# Side-chain replacements in a nanobody against a bacterial DUF402 protein

The site on this bacterial DUF402 domain-containing protein posed a problem of mixed chemistry. Hydrophobic side chains lay among acidic and basic ones on a surface of helices and strands, so a binder had to cover nonpolar patches while accommodating charges of both signs. The structures and binding effects described here all came from a prediction model and are best read as plausible estimates, since none was measured.

Target sequence: MKILEIKRHLNKPDESYLCDLFKRDSDYLVLKYVSEQPGRVASVTFEVGSTTYAYYRAGDGYVLWRMLGPAHDLRGYLFHICRDQVVGEDRVEYLDLLLDIWIDADGRLSILDRDEMEECATKGVLNEQDLVWIARQEQEIIKNRTQIISDFVSILGVSV

Starting nanobody sequence: QVQLQESGGGLVQAGGSLRLSCAASGNIFSISYMGWYRQAPGKEREFVAGIYRSGLAIYADSVKGRFTISRDNAKNTVYLQMNSLKPEDTAVYYCAVEARVGDDGNELRYYWGQGTQVTVSS

Predicted structure:
């Protein structure tokens, strides 16, 4: 079954991806996406055939991606800080708030796109309520990342 | 490696004031975000105030108008002036710093302090 993933942006056109439904529960949705194009997150490159498992829950302040290489080797976890997350029957959508948190395969945490987020804040594209929300989500992720990832890995099954 | 040293906590009467400080040291290329968070017994850690490199400050609604965050970029230090303190402000206060580290500043990392106790008696 295919699910449309819609990533809305404050400062550029929206993006969408057609993903495979991996798991649906009353509380969350997990999508699977196999990369058709090469890409990069932080210093890590991803080849065609790289697999992403993506976790979505309505009302959550982040979307979580478990990112694998073509040999199913763990490359890392990417948290997209967001708002307005909606989980529908044939689609998921969220508004990207620019700040990402990357946790590599060794567990090292990096903050991505802070300068872009601060630029949007200075220009008024992000208001004070958005900035407080981002600060709260960032703290939540940094404090609880091990438990959040463990729960997600449990949802995916032991082998993933 | 970055180390955070918090100071300025203590016991104060309701209506009183305290000033918290947090100094970041180590191999720091630059600091982008500095913030204060607090945790009362039996409660989750909550956001109090944050400040960006530009000087843009943000506050939780519960402290707005009573607390003022500021930073000294030359000293890599963040301050929280807490006025009109209430018993419900009693908590351990943690500083958080987001810094680019190392000689070339290639990675942005997030650090927590160990916390400083603030106790407001009625």
């Amino acid at each position: 079954m295919k699910i449309l993933e819609i990533k809305r942006h404050l400062n550029k056109p929206d993006e969408s991806y057609l993903c495979d439904l991996f798991k649906r529960d009353s509380d969350y949705l997990v999508l699977k996406y196999v990369s058709e194009q090469p890409g990069r997150v932080a210093s890590v490159t991803f080849e065609v055939g790289s697999t992403t498992y993506a976790y979505y829950r309505a009302g959550d302040g982040y979307v979580l991606w478990r990112m694998l290489g073509p040999a199913h080797d763990l490359r890392g976890y990417l948290f997209h800080i967001c708002r307005d997350q909606v989980v529908g029957e044939d689609r998921v959508e969220y508004l990207d708030l620019l700040l990402d948190i990357w946790i590599d395969a060794d567990g090292r945490l990096s903050i991505l796109d802070r300068d872009e987020m601060e630029e949007c804040a200075t220009k008024g594209v992000l208001n004070e309520q958005d900035l407080v929300w981002i600060a709260r989500q960032e703290q939540e992720i940094i404090k609880n990342r091990t438990q959040i990832i463990s729960d997600f890995v449990s949802i995916l099954g032991v082998s993933v | 490696q970055v180390q955070l040293q918090e100071s300025g906590g203590g016991l104060v009467q309701a209506g009183g004031s305290l000033r918290l400080s947090c100094a970041a040291s180590g191999n720091i290329f630059s600091i982008s975000y500095m913030g204060w968070y607090r945790q009362a017994p039996g409660k989750e850690r909550e956001f109090v105030a944050g400040i960006y490199r530009s000087g843009l400050a943000i506050y939780a609604d519960s402290v707005k108008g009573r607390f003022t965050i500021s930073r000294d970029n030359a000293k890599n230090t963040v301050y929280l002036q807490m006025n009109s303190l209430k018993p419900e402000d009693t908590a351990v206060y943690y500083c958080a710093v987001e810094a680019r580290v190392g000689d070339d500043g290639n990675e942005l990392r997030y650090y927590w302090g160990q916390g400083t106790q603030v106790t407001v008696s009625s």

Residues were numbered sequentially along each chain, without an antibody numbering scheme. All replacements were in the binder, and each mutant was compared with the parent sequence, the best design up to that point.

## 1. Tyr52Trp

Tyr52Trp, in CDR2, was predicted to impair binding severely. The tyrosine had rested against the target's helical Met117, Glu118 and Leu131, whereas the mutant could not be placed reliably on the target. The larger indole may not have fitted that space. The starting design remained the parent sequence.

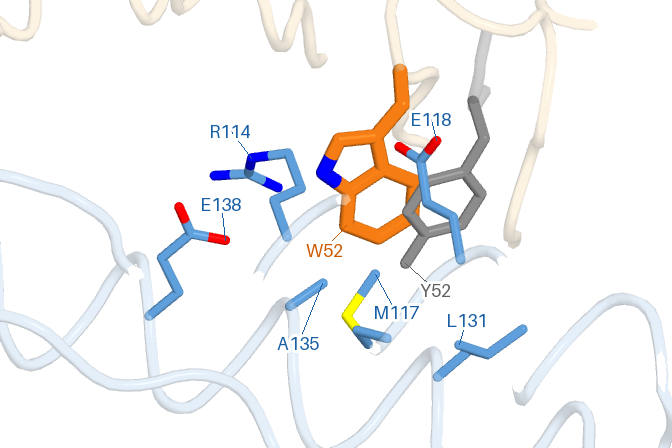
Tyr52Trp near target Met117, Glu118 and Leu131, with the old side chain gray, the new one orange and target residues blue. In every panel, a dashed line is a polar contact in that particular model; the text goes by what most predictions agree on, which may be fewer bonds.

## 2. Glu98Tyr/Leu108Thr

The CDR3 pair Glu98Tyr/Leu108Thr was also predicted to impair binding greatly, and was discarded. Glu98 had formed a salt bridge with target Arg114, while binder Leu108 had shared a backbone hydrogen bond with target Ile111 and lain against both residues. No dependable complex emerged. Losing the charge or the leucine's nonpolar surface could each have been responsible.

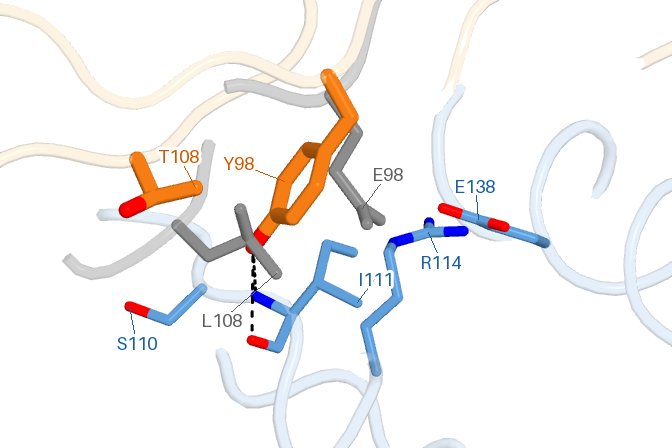
Glu98Tyr/Leu108Thr beside target Ser110, Ile111, Arg114 and Glu138.

## 3. Tyr52Phe/Tyr110Leu

A large improvement in binding was predicted for Tyr52Phe/Tyr110Leu, which became the parent sequence. Phe52 kept the tyrosine's contacts with target Met117, Glu118 and Leu131. In CDR3, Tyr110 had touched target Ile111, Glu138 and Ile142, of which the leucine retained Ile142. Framework Glu44 also came to rest on target Lys143. Both replacements removed a hydroxyl, perhaps easing burial against nonpolar surface, but their contributions could not be separated here.

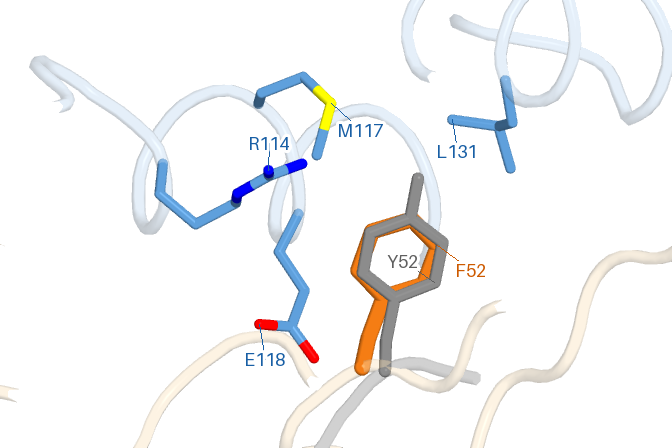
Tyr52Phe among target Arg114, Met117, Glu118 and Leu131.

## 4. Leu56Lys

Leu56Lys, in CDR2, was predicted to impair binding sharply and was not kept. Although the leucine had only grazed target Ala121 and Leu131, the mutant yielded no trustworthy binding mode. A charged amine was presumably ill suited to these nonpolar neighbours.

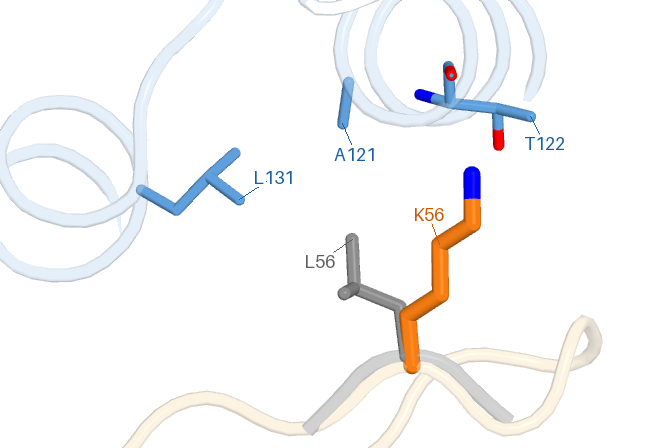
Leu56Lys, superimposed on the earlier design's pose, near target Ala121, Thr122 and Leu131.

## 5. Phe52Tyr/Arg109Lys

With Phe52Tyr/Arg109Lys, predicted binding was greatly impaired, and the parent sequence stood. The ring at position 52 exchanged target Leu131 for Arg114. In CDR3, Arg109 had leaned on target Arg108 despite their like charges, whereas the lysine merely brushed target Ile142. Salt bridges from binder Glu44 to target Lys143 and from binder Arg53 to target Asp115 disappeared. The conservative pair thus appeared to disturb distant parts of the interface.

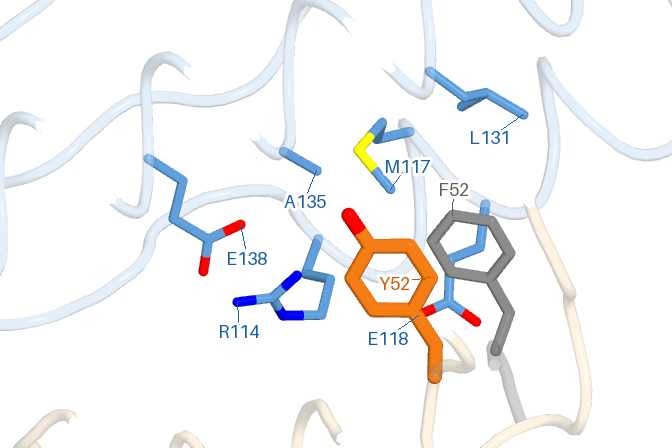
Phe52Tyr with target Arg114, Met117, Glu118 and Leu131.

## 6. Arg109Tyr

Arg109Tyr was predicted to improve binding and was carried forward. The arginine had placed a positive charge against target Arg108, while the tyrosine lay along the target strand at Arg108, Leu109 and Ser110. A broad, neutral ring probably relieved repulsion and covered more of the strand, outweighing a lost contact between framework Phe47 and target Val132.

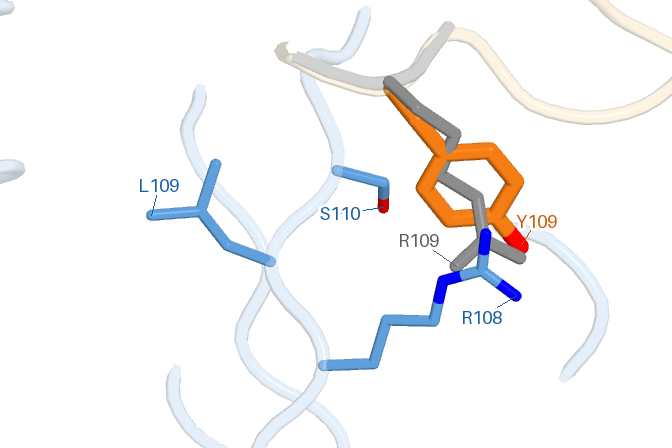
Arg109Tyr along target Arg108, Leu109 and Ser110.

## 7. Tyr33Asn/Tyr109Leu

The model predicted that Tyr33Asn/Tyr109Leu would impair binding heavily, so neither replacement was retained. Asn33, in CDR1, still met target Arg114, but the leucine at binder position 109 kept only Ser110 of its strand partners. Binder Glu107 gained a salt bridge to target Arg108 and lost a hydrogen bond to the backbone of target Ser43. Removing either aromatic ring could have caused the decline.

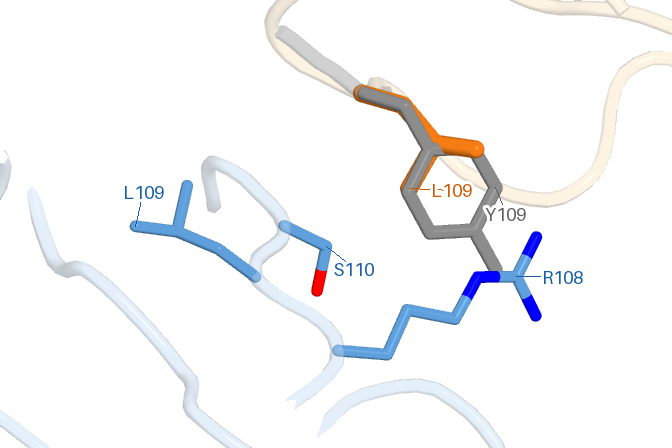
Tyr109Leu beside target Arg108, Leu109 and Ser110.

## 8. Glu98Leu

Glu98Leu was predicted to impair binding substantially and was set aside. The glutamate had touched target Ile111 and paired with Arg114, though it sat near the like-charged Glu138. The leucine instead met target Glu138 and Ile142 in a shifted complex, where binder Tyr33 also left Arg114. The salt bridge therefore seemed to help position the nanobody, consistent with mutant 2.

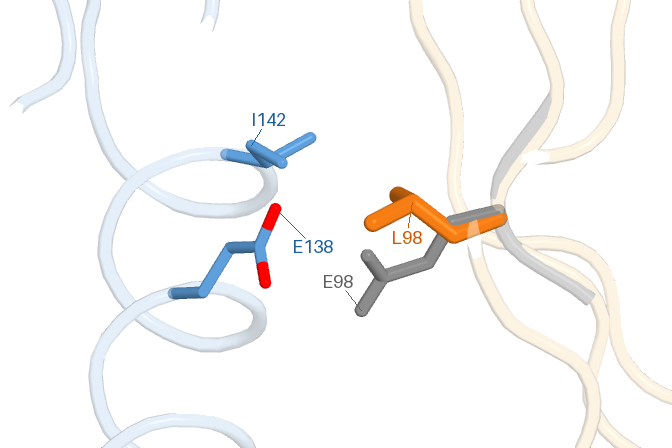
Glu98Leu near target Glu138 and Ile142, with the old binder superimposed on the new pose.

## 9. Ser54Asp

For Ser54Asp, in CDR2, the prediction was a strong impairment of binding, leaving the parent sequence unchanged. The serine had lightly touched target Glu118 and Thr122. Aspartate formed a hydrogen bond to Thr122, while binder Arg53 lost its backbone hydrogen bond to Glu118. Placing a carboxylate near Glu118 probably cost more than the new bond returned.

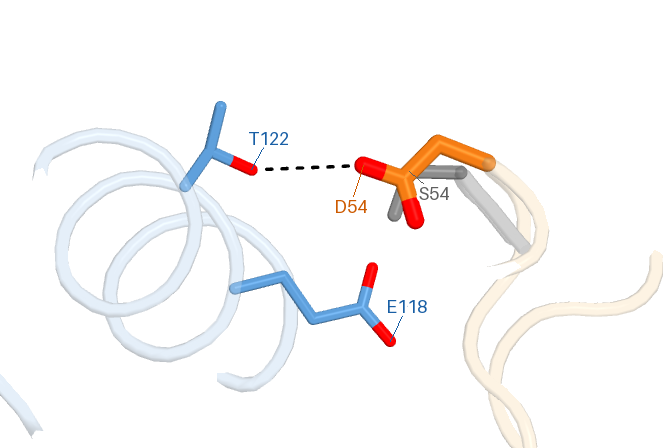
Ser54Asp next to target Glu118 and Thr122.

## 10. Phe52Tyr

Phe52Tyr alone was predicted to leave binding essentially unchanged, and phenylalanine stayed. The tyrosine kept target Met117, Glu118 and Leu131 and added Ala121, while binder Ile58 lost target Val132. Tolerance of this hydroxyl suggested that Tyr110Leu had driven the gain in mutant 3 and Arg109Lys the loss in mutant 5, although the backgrounds differed.

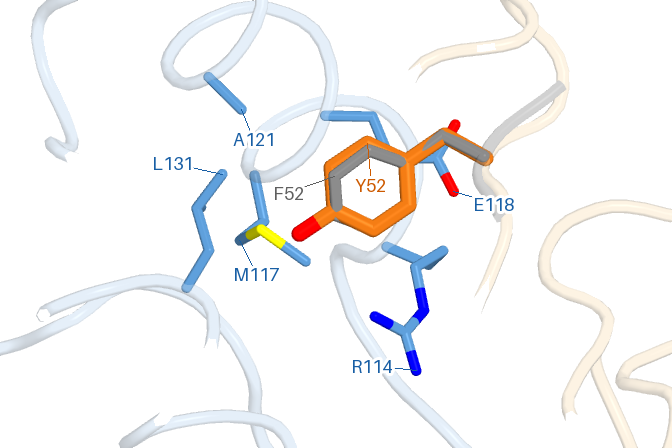
Phe52Tyr among target Met117, Glu118, Ala121 and Leu131.

## 11. Ser32Gly/Tyr33Trp

The CDR1 pair Ser32Gly/Tyr33Trp was predicted to impair binding and was dropped. Glycine gave up the serine's faint contacts with target Arg114 and Asp115, while tryptophan stayed on Arg114. A new hydrogen bond from binder Tyr111 to target Arg108 did not compensate. Either a more flexible loop or a bulkier ring might have been at fault.

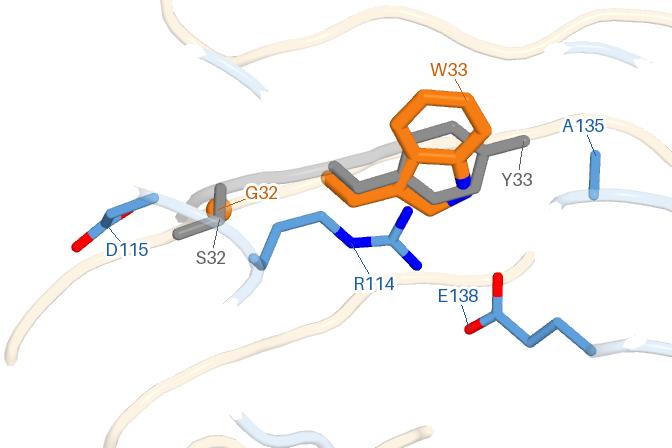
Ser32Gly/Tyr33Trp near target Arg114, Asp115, Ala135 and Glu138.

## 12. Tyr33Phe

Tyr33Phe made little difference to predicted binding and was not adopted. Both rings lay against target Arg114, suggesting that the hydroxyl was dispensable. Neighbouring contacts were traded without net effect: binder Phe52 gained target Arg114, for example, while binder Arg100 lost its salt bridge to target Asp115.

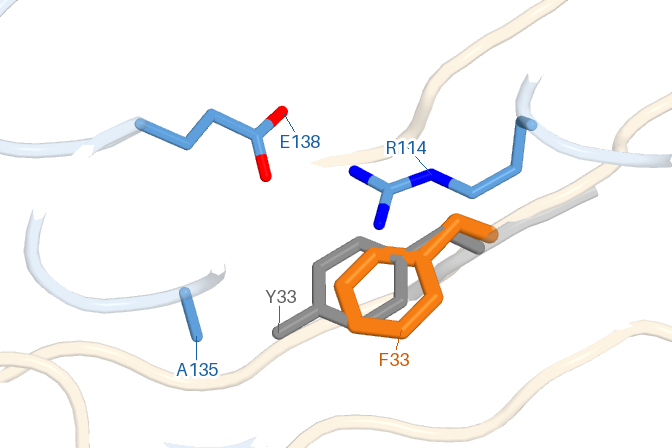
Tyr33Phe with target Arg114, Ala135 and Glu138.

## 13. Phe52His/Leu56Asp

Phe52His/Leu56Asp was predicted to impair binding profoundly, and the parent sequence was kept. Phe52 had covered target Met117, Glu118 and Leu131, and Leu56 had rested on target Ala121. The mutant had no credible placement. Polar groups apparently suited this largely hydrophobic patch poorly, echoing Leu56Lys, though neither replacement could be blamed individually.

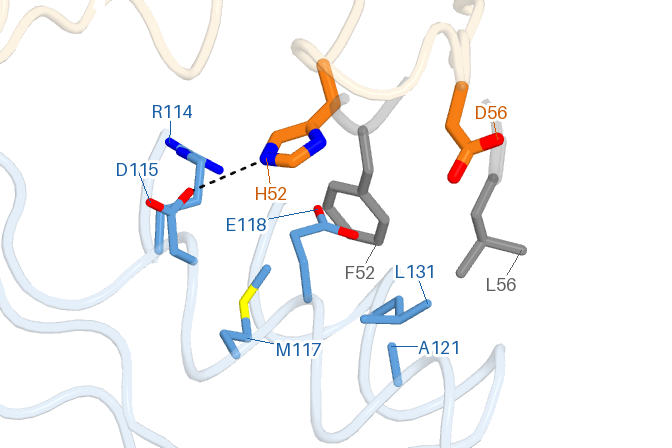
Phe52His/Leu56Asp near target Met117, Glu118, Ala121 and Leu131.

## 14. Tyr109Pro

Predicted binding was impaired by Tyr109Pro, which was not retained. Proline no longer reached target Arg108 and only skimmed target Leu109 and Ser110. Its compact ring probably covered too little of the strand, and it may also have constrained the CDR3 backbone.

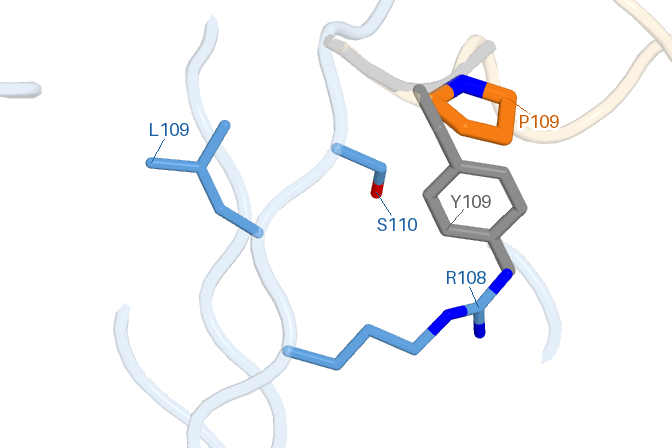
Tyr109Pro beside target Arg108, Leu109 and Ser110.

## 15. Arg53Tyr/Tyr109Asp

A major impairment of binding was predicted for Arg53Tyr/Tyr109Asp, and the pair was discarded. Arg53, in CDR2, had formed a salt bridge with target Asp115 and a backbone hydrogen bond with Glu118, whereas the tyrosine found no stable partner. Binder Asp109 left the strand to pair with target Arg145 as the nanobody shifted. That new salt bridge apparently could not make up for the contacts lost in both loops.

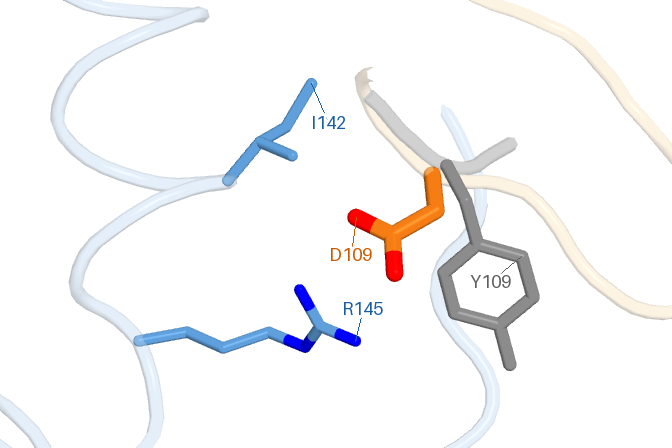
Tyr109Asp near target Ile142 and Arg145, with the old binder superimposed on the new pose.

## 16. Tyr109Asp

On its own, Tyr109Asp was predicted to impair binding severely and was likewise set aside. The tyrosine had spanned target Arg108, Leu109 and Ser110, but the mutant gave no reliable complex. Although aspartate could in principle complement Arg108, this position seemed to need a broad packing surface more than an opposite charge. The replacement may also have accounted for much of the loss in mutant 15.

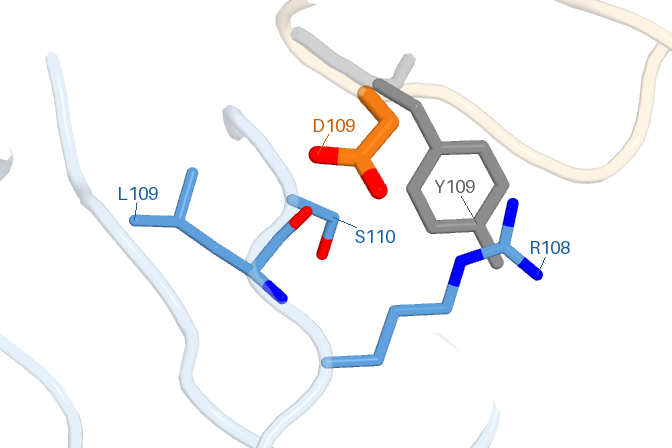
Tyr109Asp, superimposed on the earlier design's pose, beside target Arg108, Leu109 and Ser110.

## 17. Ser32Ala

Ser32Ala, in CDR1, was predicted to improve binding and became the parent sequence. Like serine, alanine made only glancing contact with target Arg114 and Asp115. Binder Phe52 exchanged target Leu131 for Arg114, and binder Arg53 lost its backbone hydrogen bond to target Glu118. These contacts did not clearly explain the gain.

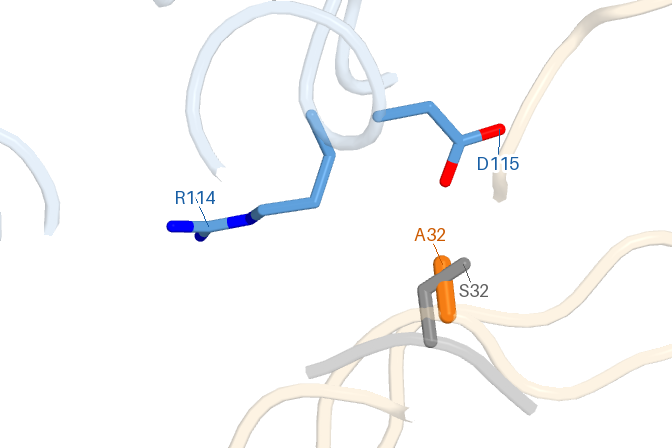
Ser32Ala beside target Arg114 and Asp115.

## The final design and the target's preferences

The best design carried Ser32Ala/Tyr52Phe/Arg109Tyr/Tyr110Leu. It was predicted to bind far better than the starting nanobody, with a confidently modelled interface.

Final nanobody sequence: QVQLQESGGGLVQAGGSLRLSCAASGNIFSIAYMGWYRQAPGKEREFVAGIFRSGLAIYADSVKGRFTISRDNAKNTVYLQMNSLKPEDTAVYYCAVEARVGDDGNELYLYWGQGTQVTVSS

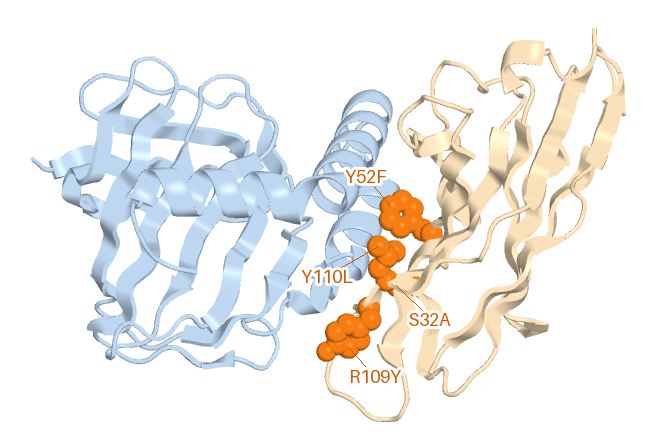
The final complex, with the target pale blue, the binder pale orange and side chains differing from the start as orange spheres.

In CDR3, the predictions favored glutamate at position 98 to pair with target Arg114, tyrosine at 109 to cover the strand around target Arg108 and Ser110, and probably leucine at 110 against target Leu109 and Ile142. Binder Leu108 held target Ile111 through side chain and backbone, although it was never replaced alone.

On the helices, they favored phenylalanine or tyrosine at binder positions 33 and 52, against target Arg114, Met117 and Glu118. Leucine suited position 56 beside target Ala121, serine suited 54 beside Glu118, and alanine was preferred to serine at 32. Framework Glu44 and Lys64 added salt bridges to target Lys143 and Glu128, but were not varied.

The predictions disfavored tryptophan at binder position 52, charge at 56, aspartate at 54, loss of the acid at 98, and small or charged side chains at 109. A new hydrogen bond or salt bridge was no guarantee of better predicted binding, particularly when it came with lost packing or a nearby like charge.